# Exploring a minibinder against a Sphingomonadaceae calcium-binding protein

The target is a calcium-binding protein from Sphingomonadaceae, possibly a single domain of it.

Target sequence: MAFGANALEAAQERQAILDALPAGYTYSGCNEVRAAGVAPLYSYEPGFSERLDGDGDGIGCEPYRGQ

Starting minibinder: SNSGSLSSDEIDDIIDETAEILKDHGSPIIIRGMAETFVEEIPKEDLEKAFEKMEKKAKGNPNLKKHLDIIKKIHKKRNS

Computed backbone of the complex, before any changes:
């Protein structure tokens, strides 16, 4: 099984979604980010804004945390 | 018992493949995306073994080092 090749393909698909965003666009909330299939979203990636990042650590819209 | 889902050889193979891919794919979005997949797909028990192996392979491979740094940050955040 080609784990790395599959991971690369998924990352490239995600990159294409983010690169297609209008300049300066930011997602309004994590529901939008998850609906677009690009969660979690990092501070250096298109569409990020600090409203997506509750703990302020540069990673927004993380998967639901386990308890 | 040792119920991890990946053998040491399987982890080595994944890391070697990743290192090779990152020679040609060093953008921050690609590195981050691959790191997220690694954390999500590799069992938690195997991640710490993978960190040690990847640290060794990252000497002289800056993109693999960036990949490892991101995986460590994600892992700490989700297990803290």
């Amino acid at each position: 099984m080609a784990f790395g090749a599959n991971a690369l393909e998924a990352a490239q698909e995600r990159q294409a979604i983010l690169d297609a965003l209008p300049a300066g666009y930011t997602y309004s909330g994590c529901n939008e980010v998850r609906a677009a299939g690009v969660a979690p979203l990092y501070s250096y990636e298109p569409g990020f804004s600090e409203r997506l990042d509750g703990d302020g650590d540069g990673i927004g819209c993380e998967p639901y945390r386990g308890q | 018992s040792n119920s991890g889902s990946l053998s040491s050889d399987e982890i080595d193979d994944i890391i070697d493949e990743t290192a090779e891919i990152l020679k040609d794919h060093g953008s921050p979005i690609i590195i981050r995306g691959m790191a997220e997949t690694f954390v999500e797909e590799i069992p938690k028990e195997d991640l710490e073994k993978a960190f040690e192996k990847m640290e060794k392979k990252a000497k002289g491979n800056p993109n693999l080092k960036k990949h490892l740094d991101i995986i460590k940050k994600i892992h700490k955040k989700r297990n803290s």

Every structure and binding outcome here is a computer prediction, not a measurement.

## Step 1: I to A at position 29, E to D at 36, I to M at 42, K to F at 77

The starting binder is our first reference. Its I29 touches target Q15, E36 meets target P40 and Y42, I42 rests on target F3, and K77 forms salt bridges with target D55, D57 and E62.

Together, these replacements worsen predicted binding, so the reference stays. The model cannot place the variant reliably. Losing the lysine's charge may contribute, but no single replacement can be blamed.

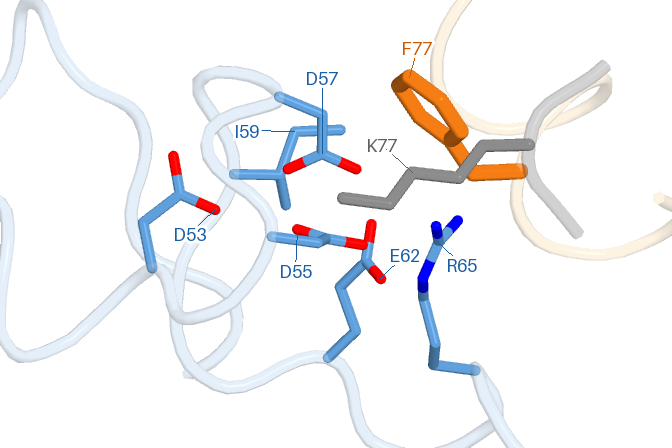
K to F at position 77 near target D55, D57 and E62, with the old side chain gray, the new orange and target residues blue. Each close-up shows one of several predicted models, with close polar atoms joined by dashes; the text counts only contacts that most of the models share.

## Step 2: R to H at position 32

In the binder's second helix, R32 lies against target Y42 and Y44 and pairs with target E45, close to the target's positively charged R14.

If this replacement is applied, predicted binding goes up, and the variant becomes the reference. H32 hydrogen-bonds to target R14 and E45 and still touches Y42. A mostly neutral histidine probably relieves charge repulsion while preserving a polar contact.

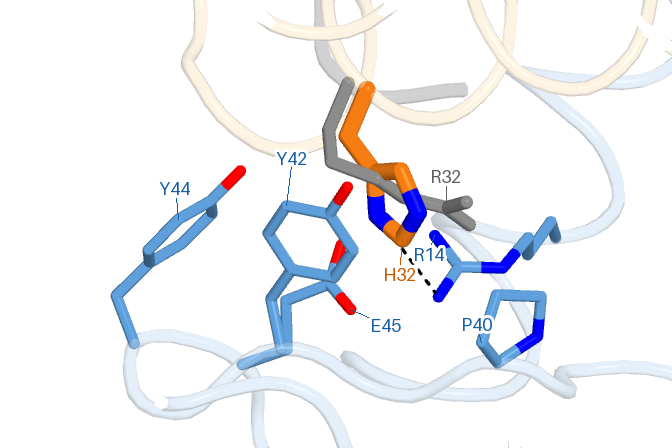
R to H at position 32 among target R14, Y42, Y44 and E45.

## Step 3: E to K at position 17, I to L at 30, K to H at 73, S to Q at 80

Binder E17 hydrogen-bonds to the target backbone at G4 and A5, and I30 nestles against target A11, Q12 and Q15. K73 reaches target D57 and I59, while S80 has no lasting partner.

Once these replacements are introduced, the modelled interaction weakens sharply, and they are dropped. No dependable bound arrangement emerges. One possible cause is that lysine cannot accept backbone hydrogen bonds as glutamate does.

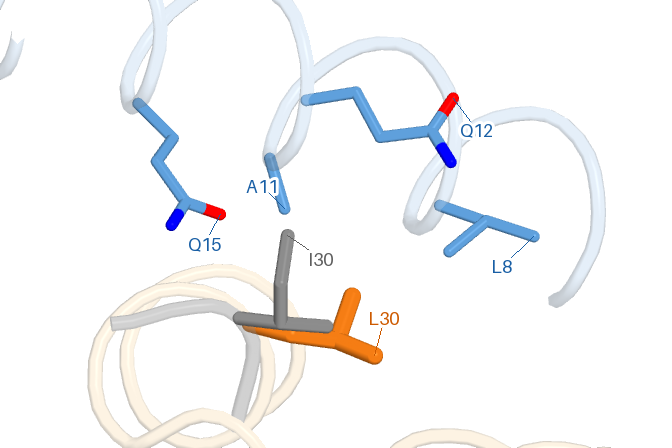
I to L at position 30 beside target L8, A11, Q12 and Q15.

## Step 4: I to W at position 30, F to I at 38, K to N at 77

Binder I30 sits on the target helix around A11, F38 touches target F3, and K77 pairs with the target's acidic patch of D55, D57 and E62.

Given these replacements, the binder is expected to bind far worse, so the reference stands. Its placement is uncertain, though tryptophan may crowd the target helix, and asparagine cannot form salt bridges.

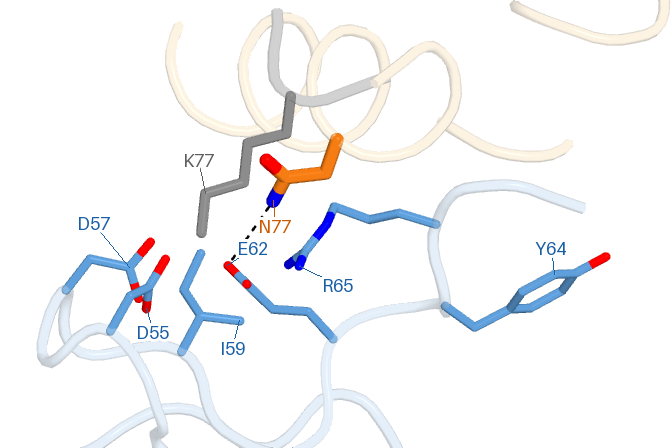
K to N at position 77 near target D55, D57 and E62.

## Step 5: I to F at position 30, F to Y at 38, I to L at 42, K to F at 77

Binder I30 contacts target A11, Q12 and Q15, F38 and I42 share target F3, and K77 faces the acidic patch.

With these replacements, the binder is predicted to hold the target much less firmly, and none is kept. F30 trades target Q15 for L8, Y38 and L42 still touch target F3, and F77 lies against target E62, P63 and Y64. This packing seems a poor substitute for the salt bridges, although the shift at position 30 may also matter.

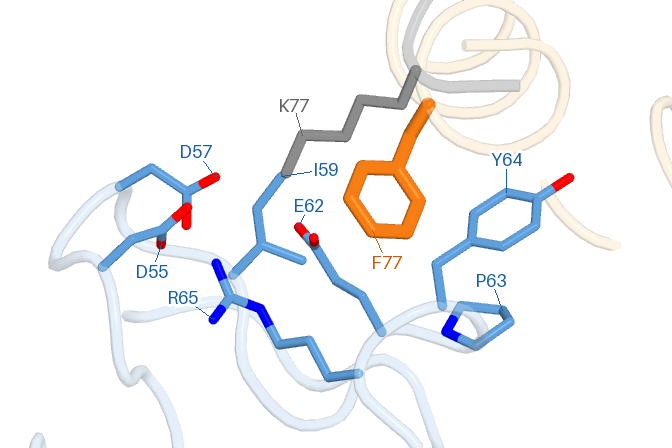
K to F at position 77 beside target D57, E62, P63 and Y64.

## Step 6: E to G at position 17, I to K at 29, E to R at 36, I to R at 70

Binder E17 holds the target backbone, I29 touches target Q15 and E45, E36 meets target P40, and I70 meets target Y42.

Relative to the reference, this set is predicted to be strongly detrimental and is discarded. The model settles on no clear complex. Glycine removes the side chain's hydrogen bonds and may loosen the first helix, while the added positive charges may suit these packing sites poorly.

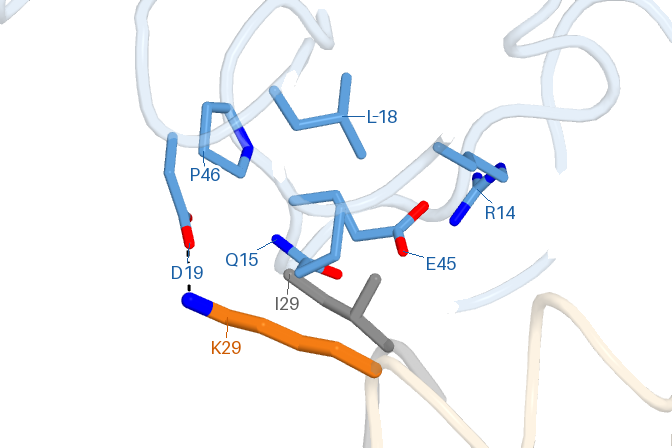
I to K at position 29 near target R14, Q15 and E45.

## Step 7: I to T at position 21, S to F at 27, F to V at 38, K to Y at 77

Binder I21 rests on target G4 and L8, and loop residue S27 hydrogen-bonds to target Q15. F38 touches target F3, and K77 engages the acidic patch.

Considered together, these replacements greatly worsen predicted binding, leaving the reference unchanged. The new contacts cannot be read reliably. Smaller side chains at 21 and 38 plausibly lose packing, while the aromatics at 27 and 77 may disrupt polar pairings.

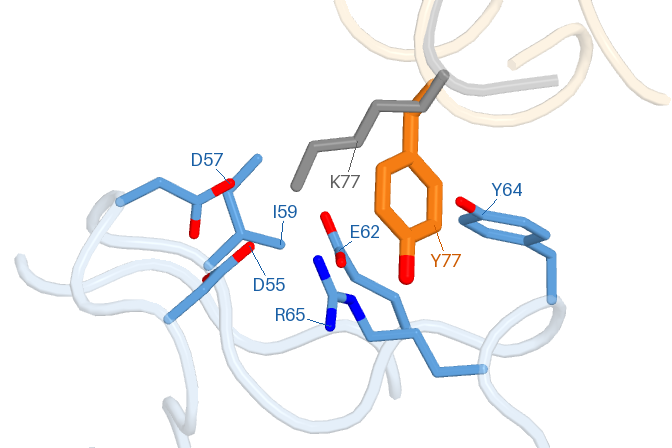
K to Y at position 77, overlaid on the reference pose, near target D55, D57 and E62.

## Step 8: I to L at position 21, E to L at 41, K to L at 73

Binder I21 touches target G4 and L8, and E41 leans on target F3. K73 touches target I59 and hydrogen-bonds to the backbone of target D57.

If these leucines are installed, computed binding goes down steeply, and the reference stays. Each keeps its predecessor's packing partners, although the hydrogen bond disappears. The contacts do not readily explain so large a loss.

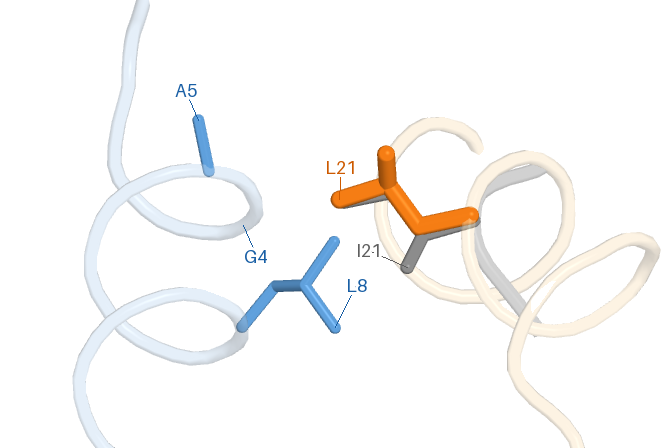
I to L at position 21 beside target G4, A5 and L8.

## Step 9: E to D at position 40, K to E at 49, H to F at 67, K to E at 73

Of these binder residues, only K73, in the fourth helix, consistently contacts the target, at D57 and I59.

Once the set is introduced, the predicted interaction strengthens, and all four replacements enter the reference. E73 only grazes target I59, and the others still lack steady partners. Binder T37 gains contact with target F3, while K77 loses its bridge to target D55. These contacts leave the gain unexplained, but lysine at 73 is evidently dispensable here.

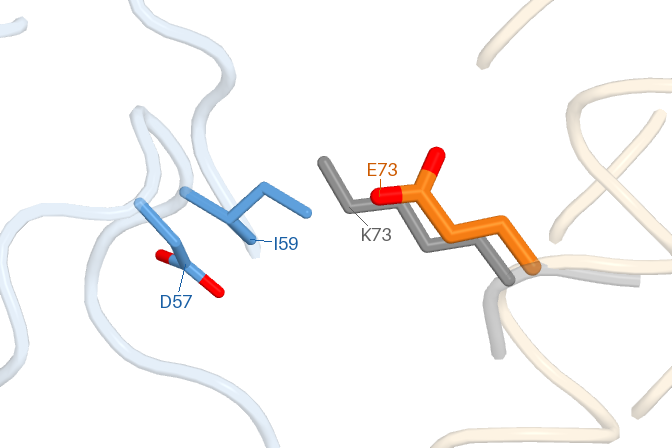
K to E at position 73 near target D57 and I59.

## Step 10: P to E at position 28

P28, at the start of the binder's second helix, rests against target Y44.

Given glutamate here, the binder is expected to bind about as well as before, and the reference keeps proline. E28 also touches target Y44, suggesting that this contact does not require the proline ring.

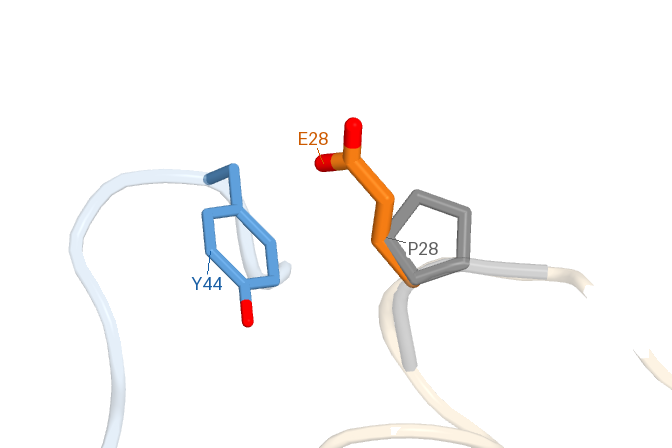
P to E at position 28 beside target Y44.

## Step 11: I to V at position 14, G to L at 33, E to K at 41

Binder I14 and E41 both touch target F3, while G33 brushes target A11 and R14.

With these replacements, the modelled binder holds the target far less firmly, and they are set aside. No trustworthy pose results. Glycine may let the two helices approach more closely than leucine allows, though its effect is not isolated.

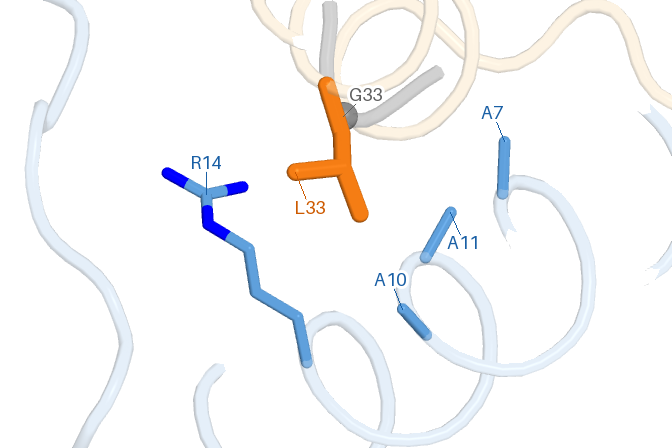
G to L at position 33 facing target A7, A10, A11 and R14.

## Step 12: D to T at position 40, K to E at 77, R to L at 78

Binder D40 has no stable partner, K77 bridges target D57 and E62, and R78 just reaches target R65.

Against the reference, this combination is predicted to be highly detrimental and is not adopted. E77 pairs with target R65 but sits near the negative D57 and E62. L78 skims target Y64, T40 stays unengaged, and binder S27 loses its hydrogen bond to target Q15. Repulsion at the acidic patch is a likely contributor.

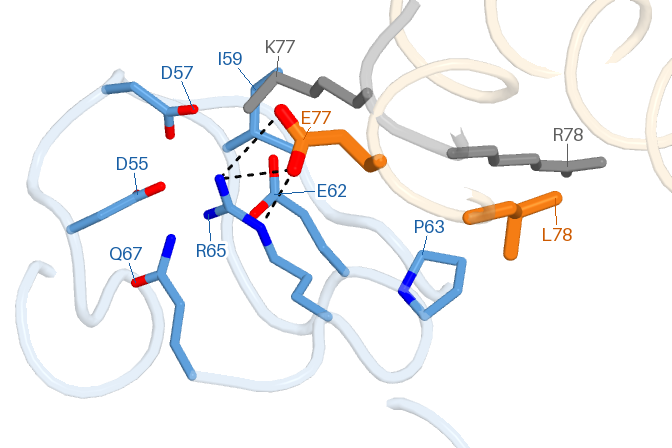
K to E at position 77 and R to L at 78 near target D57, E62 and R65.

## Step 13: T to I at position 18, T to I at 37, R to A at 78

Binder T18 grazes target F3, T37 touches target F3 and A7, and R78 lightly contacts target R65.

Together, these replacements improve predicted binding and become the reference. I18 settles against target F3, I37 against target A7 and A10, and A78 against target R65, which binder I74 now also touches. Better hydrophobic packing and removal of a positive charge near R65 could both help.

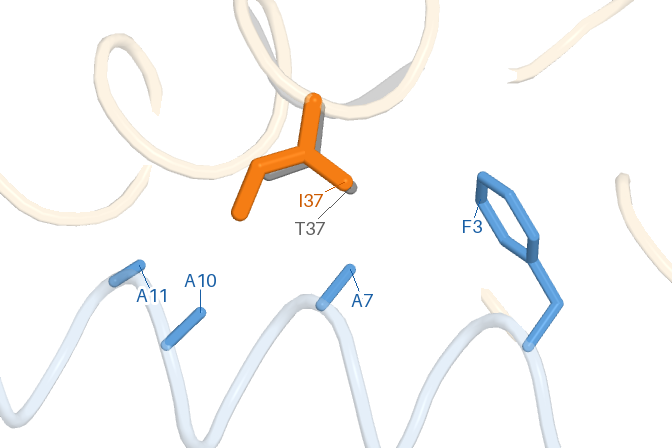
T to I at position 37 among target F3, A7, A10 and A11.

## Step 14: I to E at position 37

In the binder's second helix, I37 covers target A7 and A10.

If glutamate takes its place, predicted binding goes down, so isoleucine stays. E37 touches the same alanines, while binder H32 loses contact with target P40. Their methyl groups offer a carboxylate no compensation for shedding water, which probably explains the loss.

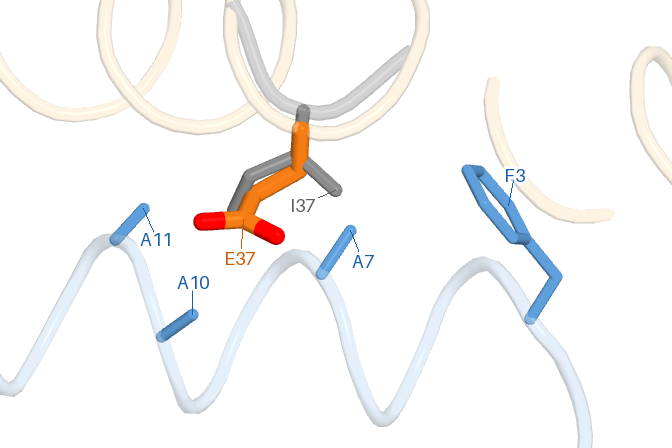
I to E at position 37 facing target A7 and A10.

## Step 15: F to H at position 38, E to R at 41, I to H at 42

All three original binder residues gather around target F3.

Once they are replaced, the computed interaction weakens greatly, and the reference is retained. The model finds no convincing placement. The histidines plausibly make this pocket too polar for a phenyl ring, and the charge reversal may add to the cost.

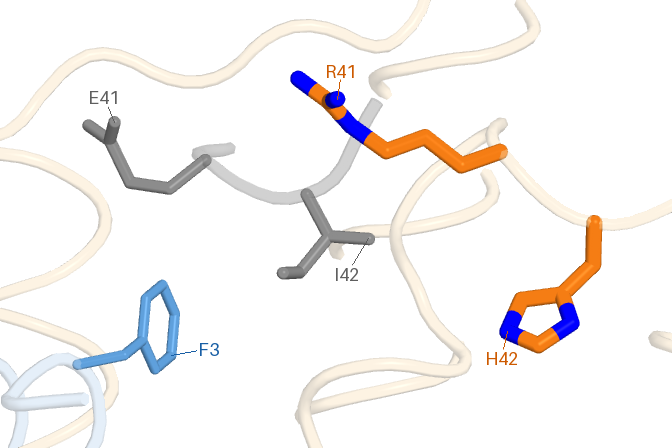
I to H at position 42 and E to R at 41, overlaid on the reference pose, beside target F3.

## Step 16: I to V at position 37, F to Y at 38, I to Q at 70

Binder I37 contacts target A7 and A10, F38 meets target F3, and I70 brushes target Y42.

Given these replacements, the binder is expected to bind worse, and they are not carried forward. Y38 keeps target F3 and Q70 hydrogen-bonds to target Y42, but V37 no longer reaches target A10 and binder S27 loses its bond to target Q15. Those losses may outweigh the new bond.

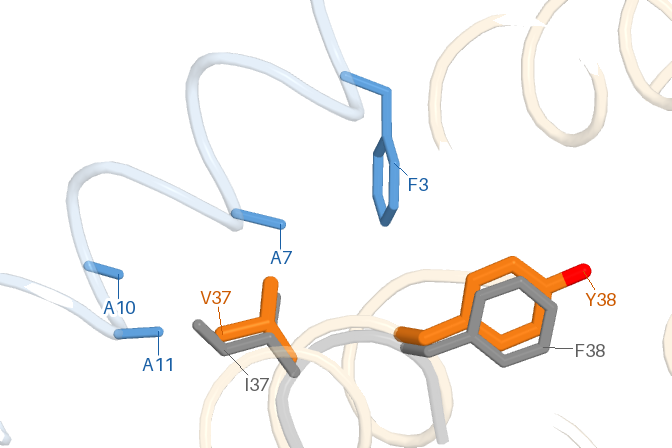
I to V at position 37 and F to Y at 38 near target F3, A7 and A10.

## Step 17: E to M at position 17, I to Y at 18, E to W at 36, K to H at 77

Binder E17 bonds to the target backbone, and I18 touches target F3. E36 meets target P40 and pairs with R65, while K77 bridges target D57 and E62.

With this set, the predicted hold on the target is much weaker, so the reference remains. M17 touches target A2, Y18 spans target F3, G4 and A7, and W36 reaches target P40, P63 and Y64. H77 hydrogen-bonds to target D57 and E62. These contacts apparently cannot repay the lost salt bridges and backbone bonds, or binder F38's separation from target F3.

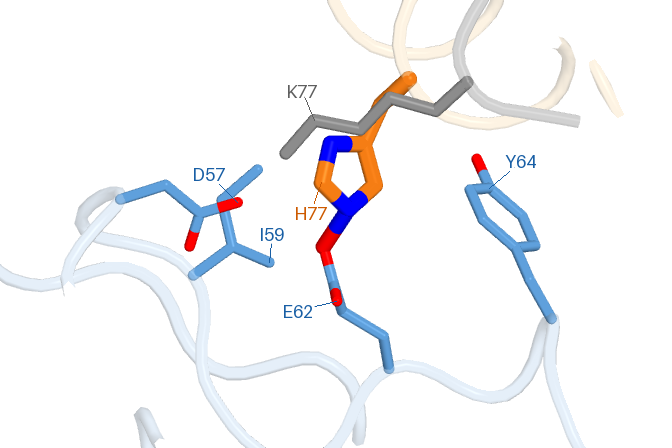
K to H at position 77 near target D57, I59, E62 and Y64.

## Step 18: E to K at position 17, I to F at 29, F to L at 38

Binder E17 bonds to the backbone of target G4 and A5, I29 touches target Q15, and F38 touches target F3.

Relative to the reference, these replacements are predicted to be severely detrimental and are dropped. The bound geometry is unresolved. Lost backbone bonds and altered packing around target F3 are both plausible causes.

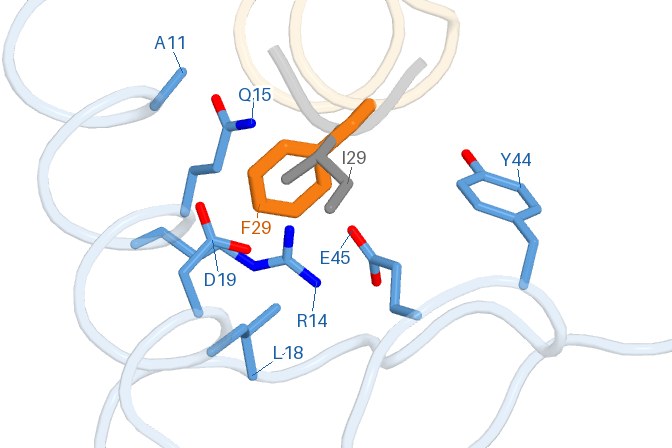
I to F at position 29 near target R14, Q15, L18 and E45.

## What this target wants from a binder

The best design is the reference from step 13, predicted to bind far better than the start. It combines the replacements of steps 2, 9 and 13, giving I18, H32, I37, D40, E49, F67, E73 and A78.

Final sequence: SNSGSLSSDEIDDIIDEIAEILKDHGSPIIIHGMAEIFVDEIPKEDLEEAFEKMEKKAKGNPNLKKFLDIIKEIHKKANS

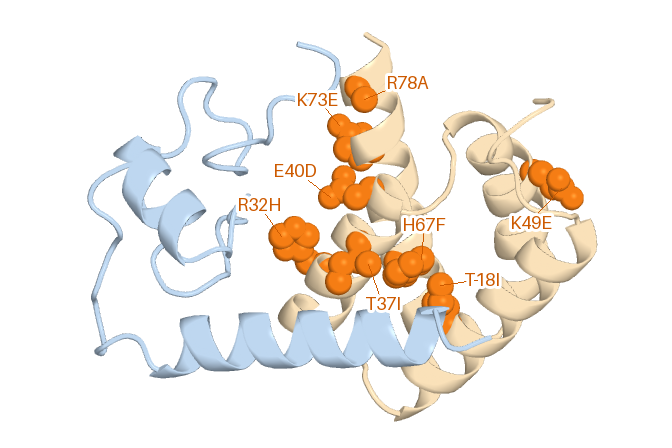
The final complex, with the target pale blue, the binder pale orange and side chains that differ from the start as orange spheres.

The predictions favor a largely hydrophobic pocket for target F3, formed by binder I14, I18, F38 and I42, with E41 alongside. Binder I21, I30, M34 and I37 extend the nonpolar surface along the target helix. Single replacements give the clearest lessons: isoleucine is favored over glutamate at 37, histidine is favored over arginine at 32 near target R14, and position 28 accepts proline or glutamate.

The favored polar contacts join binder E17 to the backbone of target G4 and A5, S27 to target Q15, E36 and D40 to target R65, and K77 to target D57 and E62.

The predictions argue against replacing E17 or K77, adding bulk at 30 or 33, and shrinking F38 or making its pocket polar. These cautions are less certain, because each comes from several replacements made together.